# Nanobody design against a hydrogenase maturation protease

The target is a hydrogenase maturation protease from Chloroflexota, or possibly one domain of it: MVRMKILNISYREQLNQALTNHLANNSDLPRLAVIGIGNEFNGDDAAGVLAVRHLQRLLPFHSLLLLIEAGVAPENFTGQLRKFHPDWVWLLDAAEMGEKPGCVQLLDWQKSQGVSAITHGLPPTLFARFVMEEFGARIFLFGIQPELVEAYVEPTVCIQKAVSGLTESLSTWILDNYQKRI

The starting nanobody is: QVQLQESGGGLVQAGGSLRLSCAASGNISDIIVMGWYRQAPGKERELVASIVARFPPRYADSVKGRFTISRDNAKNTVYLQMNSLKPEDTAVYYCAAGTEESKGLSGKHEEDYAYWGQGTQVTVSS

Predicted starting complex, target first:
């Protein structure tokens, strides 16, 4: 193959497109739930949990935002989701994507190919499918490529930097779009 | 393929209890959702209770607090514990199972379940 015609737009561009589409059909911003998944005691499998924890410190309260540090059992938080009635759910999770460590992508989770759950719990794609069907929410699965997943090790410096970059990007996006309301 | 066999039905007086069992065999590693449905004579089949993967169970409003669905993964069996039975609970009870190939995974709809047992009669006398 000499040339690939594949345009991978950044996750920020994908979020902007999704927001434009949402507002074309709705008068209000989407009710956004952000869920961090992973085992914080298994090295880089902590990535999703750390990311939500960082967002909790970076973001002020907003009635349209729900941040959930779900750990290894996101299925236990469906009661909170039902009460919140999300339009959008962001899932943050370490994922084997065949990329360089620290790479972050929005995954095409409905096709399920190329997404590998690192934890031994409920696969993120199954959780996403359930939440979409149960609540009618649009699901954004952010995969964070790990460097090392191993019991009782700290997250790698590579992943800590990736989490910081991701959460700065996402918190800025949220503040830019949600702070202007009110 | 998945095969489901219900047991534990029978005749019981109002206020009594029964425990239904549903044993699964075949390609059971593919099962993600299990549920109990019931159908009274002349009525449509209705969801009683379901378990989807590791999500908390779902119950019909008419049975909440009286019925409990549970799963024993070692025996590949799902149970329905039915307490404080009423004549209105009289029906044929069906076990159902769904896999990733099912149209949905919420456990709310009949199309979520690809496999069905033959049913077991529960009769509650007044």
């Amino acid at each position: 193959m000499v040339r690939m015609k594949i345009l991978n737009i950044s996750y920020r561009e994908q979020l902007n497109q999704a927001l434009t589409n949402h507002l074309a059909n709705n008068s209000d911003l989407p009710r956004l739930a952000v869920i961090g998944i992973g085992n914080e005691f298994n090295g880089d499998d902590a990535a999703g949990v750390l990311a939500v924890r960082h967002l909790q410190r970076l973001l002020p309260f907003h009635s349209l935002l729900l941040l959930i540090e779900a750990g290894v059992a996101p299925e236990n938080f469906t009661g909170q989701l039902r009460k919140f009635h999300p339009d959008w759910v962001w899932l943050l999770d370490a994922a084997e994507m065949g990329e360089k460590p620290g790479c972050v992508q929005l995954l095409d989770w409905q096709k399920s190919q190329g997404v590998s759950a690192i934890t031994h719990g409920l696969p993120p794609t199954l959780f996403a499918r359930f939440v979409m069907e149960e609540f009618g929410a649009r699901i954004f699965l952010f995969g964070i490529q790990p460097e090392l997943v191993e019991a009782y090790v700290e997250p790698t410096v590579c992943i800590q930097k990736a989490v910081s970059g991701l959460t700065e990007s996402l918190s800025t996006w949220i503040l830019d779009n949600y702070q202007k309301r009110i | 393929q998945v095969q489901l066999q219900e047991s534990g039905g029978g005749l019981v007086q109002a206020g009594g209890s029964l425990r239904l069992s549903c044993a699964a065999s075949g390609n059971i590693s593919d099962i993600i959702v299990m549920g109990w449905y019931r159908q009274a004579p002349g009525k449509e089949r209705e969801l009683v209770a379901s378990i989807v993967a590791r999500f908390p169970p779902r119950y019909a409003d008419s049975v909440k607090g009286r019925f409990t669905i549970s799963r024993d993964n070692a025996k590949n069996t799902v149970y329905l514990q039915m307490n404080s039975l009423k004549p209105e609970d009289t029906a044929v009870y069906y076990c159902a199972a769904g896999t990733e190939e099912s149209k949905g995974l919420s456990g709310k709809h009949e199309e979520d379940y690809a496999y069905w047992g033959q049913g077991t009669q529960v009769t509650v006398s007044s």

The target site comprises E75, T78, R82, L126, F127, R129, F130, E133 and E134 in helices, plus L122 in a loop. Numbering runs sequentially along each chain and follows no antibody scheme. All structures and binding outcomes here are computed, and none is measured.

Each trial mutates the working design, the best nanobody so far. Initially that is the starting sequence, which has no reliable placement on the target.

## 1. L105F

The L105F variant, in CDR3, is predicted to lose affinity. Neither the leucine nor the larger phenylalanine version docks convincingly, so contacts cannot explain the loss. The mutation is dropped.

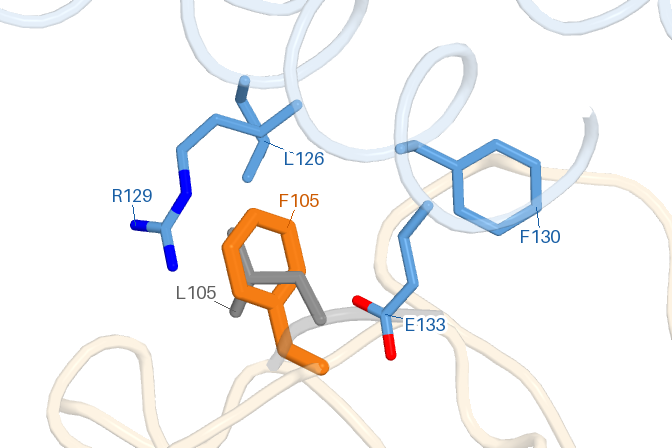
L105F near target L126, R129, F130 and E133, with the old side chain gray, the new one orange and target residues blue. The close-ups each come from a single predicted structure, whose polar contacts are dashed; the description keeps to bonds found in a majority of the models.

## 2. G104E

The computed binding outcome for G104E in CDR3 is a loss. Glutamate adds charge and restricts a flexible backbone position, but with both complexes uncertain, the cause is unknown. Glycine stays.

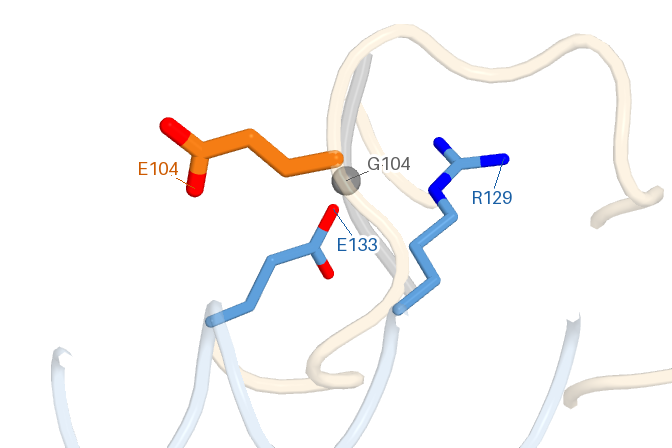
G104E with target R129 and E133.

## 3. S106T

On this prediction, S106T in CDR3 would make binding much stronger. The nanobody now takes a well-defined position, with T106 against target F130, E133 and E134. Threonine keeps serine's hydroxyl and adds a methyl group, which may suit an aromatic ring bordered by acids, while its branching may steady the loop. S106T enters the working design.

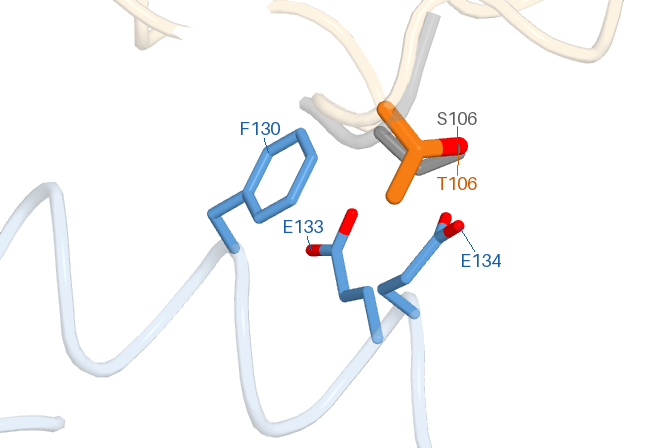
S106T with target F130, E133 and E134.

## 4. V52I

V52I in CDR2 produces much looser predicted binding than the working design. Valine rests against target F130, whereas the isoleucine variant has no dependable binding orientation. There may be too little room for an extra carbon, and valine stays.

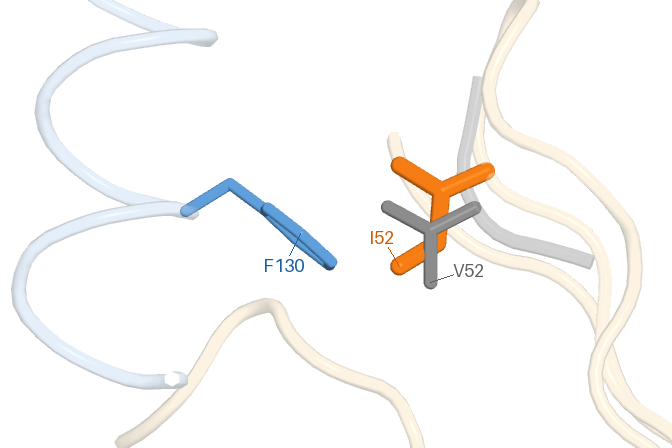
V52I with target F130.

## 5. F55Y

F55Y in CDR2 is flagged for a possible large affinity loss. Phenylalanine nestles among target E75, T78, L122, F127 and F130, and with tyrosine the docking becomes uncertain. The added hydroxyl may be crowded or lack a partner in this largely nonpolar spot. F55 is retained.

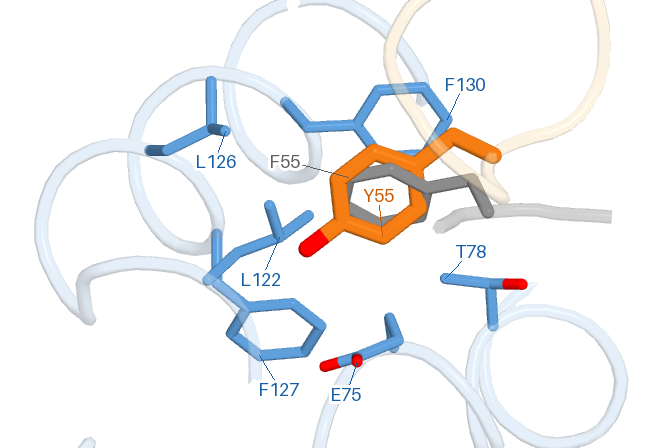
F55Y with target E75, T78, L122, L126, F127 and F130.

## 6. F55L

Versus the working design, the F55L variant is predicted to be a far weaker binder. Leucine is also hydrophobic, yet no reliable complex forms in the model. The flat ring's fit against target L122, F127 and F130 probably matters as well as its nonpolar character. F55L is discarded.

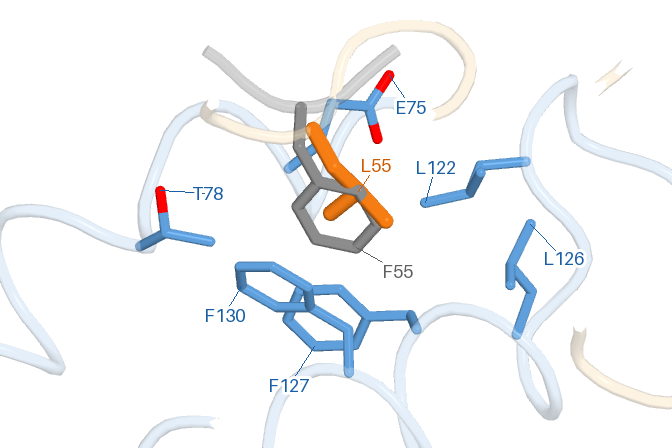
F55L with target E75, T78, L122, L126, F127 and F130.

## 7. I32F

The I32F variant, in CDR1, is expected to lose much of its affinity. Isoleucine contacts target L126, and phenylalanine reaches L122 as well. Meanwhile, binder L105 leaves target L126 and binder E100 moves against it. The ring may disturb CDR3, though these contacts do not clearly explain so large a loss. I32 stays.

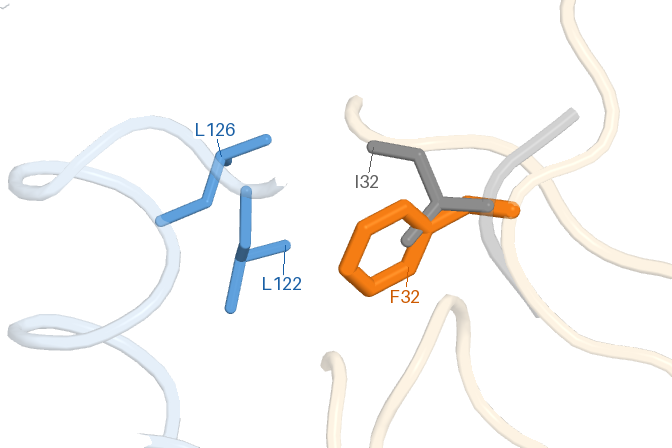
I32F with target L122 and L126.

## 8. V52A

The predicted outcome for V52A, against the working design, is a large loss. Alanine removes the branches that valine lays against target F130, and the placement becomes unreliable. Together with V52I, this suggests a narrow size tolerance. Valine is kept.

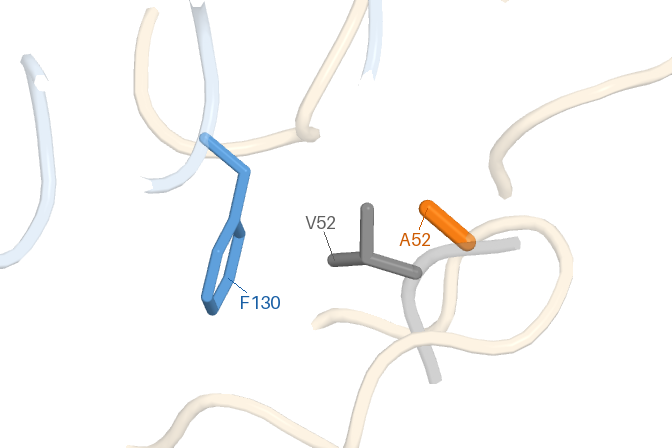
V52A with target F130.

## 9. R54A

On this prediction, R54A in CDR2 would strengthen binding. Arginine both packs against target E75 and forms a salt bridge with it, while alanine keeps only the packing. The bridge may not repay the cost of immobilizing a long side chain and stripping water from its charge. R54A joins S106T in the working design.

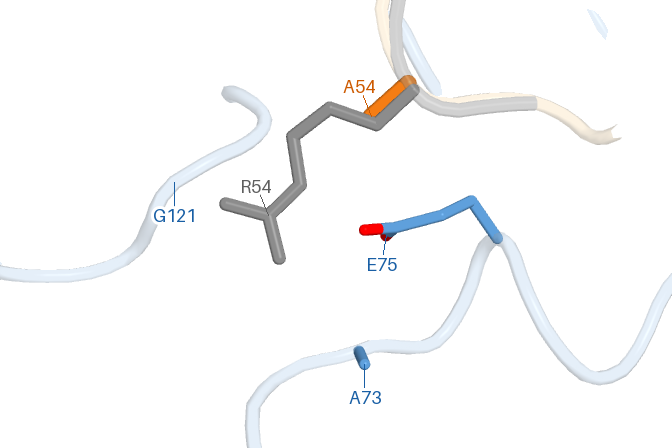
R54A with target A73, E75 and G121.

## 10. L105F

L105F, applied to the current working design, produces much looser modelled binding. Leucine lies against target L126 and R129, with a backbone hydrogen bond to E133. Phenylalanine retains these interactions and adds packing with F130 and E133, so lost contacts are not the explanation. The ring may be too bulky to sit comfortably, and it is not adopted.

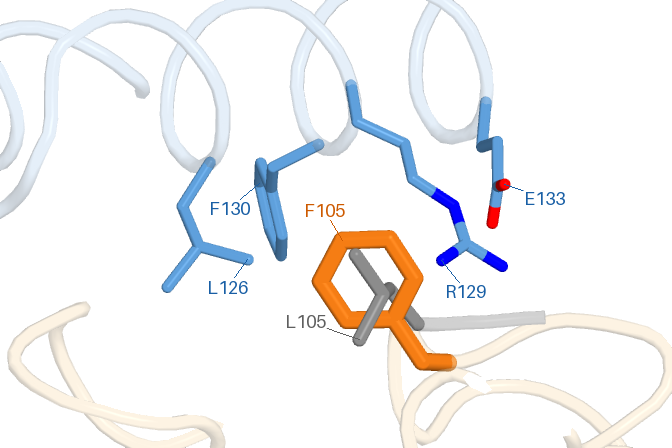
L105F with target L126, R129, F130 and E133.

## 11. F55Q

The flag on F55Q is a possible steep drop in affinity. A flexible, polar amide replaces the ring that lies against target L122, F127 and F130, and the nanobody no longer docks convincingly. As with tyrosine and leucine, the result suggests a need for both ring shape and nonpolar surface. F55 stays.

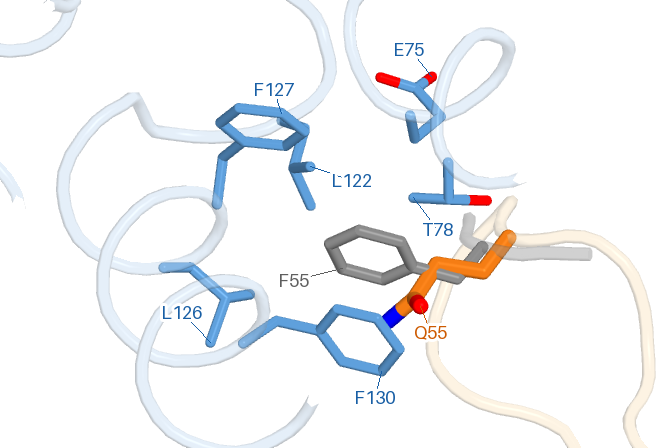
F55Q laid onto the earlier design's pose, with target E75, T78, L122, L126, F127 and F130.

## 12. L105I

Versus the working design, the L105I variant is predicted to be the stronger binder. Isoleucine keeps the packing on target R129 and the backbone hydrogen bond to E133, but trades L126 for F130. Binder E100 takes up contact with target L126. Since phenylalanine also reaches F130, the benefit probably lies in getting there without extra bulk. L105I is carried forward.

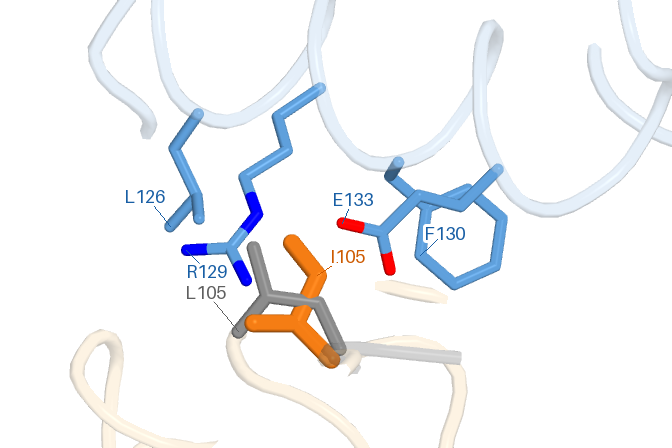
L105I with target L126, R129, F130 and E133.

## 13. A54G

The A54G variant is predicted to lose affinity. Alanine's methyl group sits against target E75, which glycine only grazes. Losing that contact, or loosening CDR2 beside F55, could account for the decline. Alanine remains.

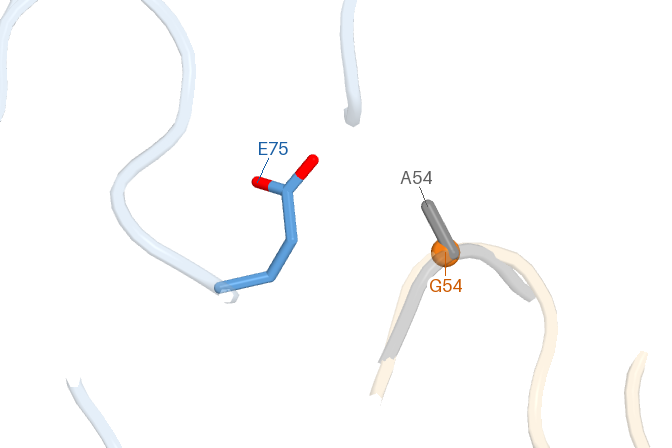
A54G with target E75.

## 14. S102Y

The computed binding outcome for S102Y in CDR3 is a loss. Both residues hydrogen-bond to target R129 through the backbone, and the tyrosine ring gains no contact. Nothing at the interface explains the decline, and serine is kept.

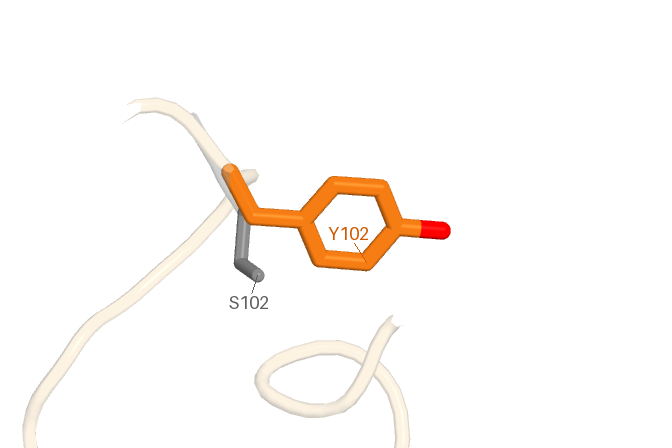
S102Y, with no target residue close enough to be drawn.

## 15. I32N

On this prediction, I32N would make binding much weaker. Isoleucine now only brushes target L126, yet asparagine leaves the whole placement uncertain. Given the phenylalanine result too, a medium-sized hydrophobic side chain may be needed to support the nanobody's own loops. I32N is dropped.

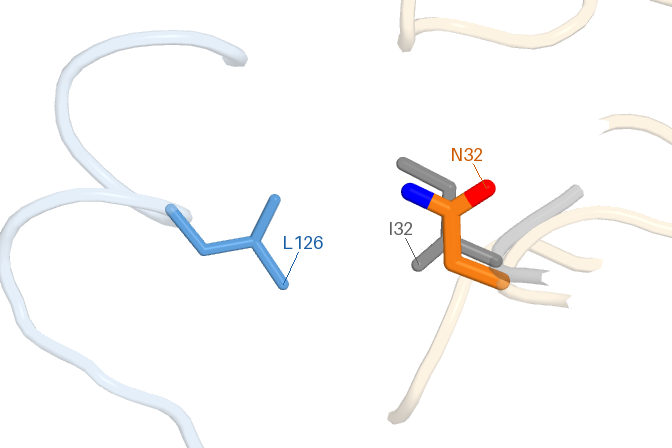
I32N with target L126.

## 16. A54D

A54D produces predicted binding roughly equivalent to the working design's. Aspartate packs against target E75 as alanine does, despite bringing negative charges together. Considering arginine and glycine as well, a short side chain seems to matter more here than charge. With no clear gain, alanine stays.

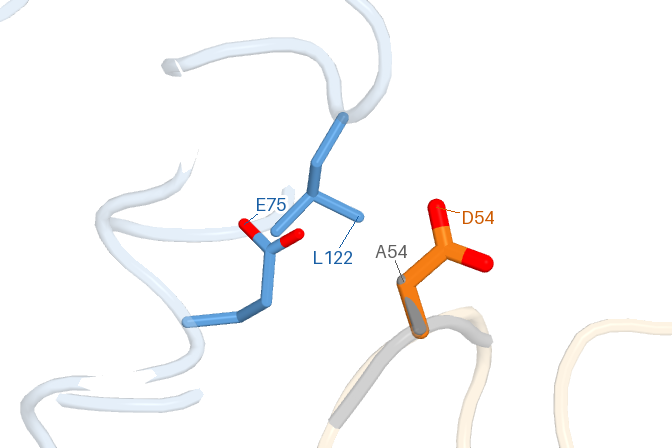
A54D with target E75 and L122.

## 17. G104P

G104P is flagged for a possible large affinity loss. Glycine makes only glancing contact with target R129 and E133, and the proline variant cannot be placed reliably. CDR3 may need glycine's backbone freedom or small size here, which would also fit the glutamate result. G104 is retained.

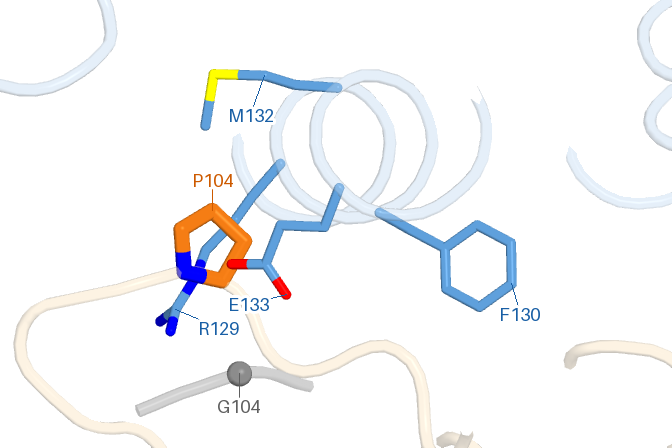
G104P laid onto the earlier design's pose, with target R129, F130, M132 and E133.

## The final design

The best design, from trial 12, carries R54A, L105I and S106T. It has a confidently modelled interface and is predicted to bind far better than the starting nanobody.

Its sequence is: QVQLQESGGGLVQAGGSLRLSCAASGNISDIIVMGWYRQAPGKERELVASIVAAFPPRYADSVKGRFTISRDNAKNTVYLQMNSLKPEDTAVYYCAAGTEESKGITGKHEEDYAYWGQGTQVTVSS

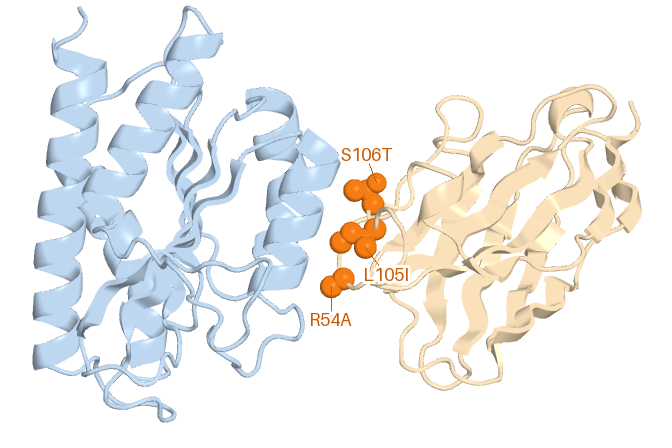
The final complex, with the target pale blue, the binder pale orange and side chains that differ from the start as orange spheres.

## What this target wants from a binder

The predictions favor closely fitted packing around target F130, supplied by binder V52, F55, I105 and T106. Position 55 prefers phenylalanine, whose ring also meets target E75, T78, L122 and F127. Position 52 prefers valine to either a larger or a smaller side chain. In CDR3, the compact, β-branched I105 and T106 are favored. Position 54 does best with a short side chain against target E75, either alanine or aspartate.

Polar contacts complete the modelled interface. Binder E100 and S102 make backbone hydrogen bonds with target R129, and binder I105 makes one with target E133. Binder R58 and K108 form salt bridges with target E134, although R58 also lies near the like charge of target R82. E100, R58 and K108 are never mutated, so their contributions are untested.

The predictions also favor keeping binder I32 and G104, even though they have little contact with the target. They argue against aromatic rings at binder positions 32, 102 and 105, against arginine or glycine at 54, and against tyrosine, leucine or glutamine at 55. On this surface, a side chain's fit appears to be a better guide than added contacts or opposite charge.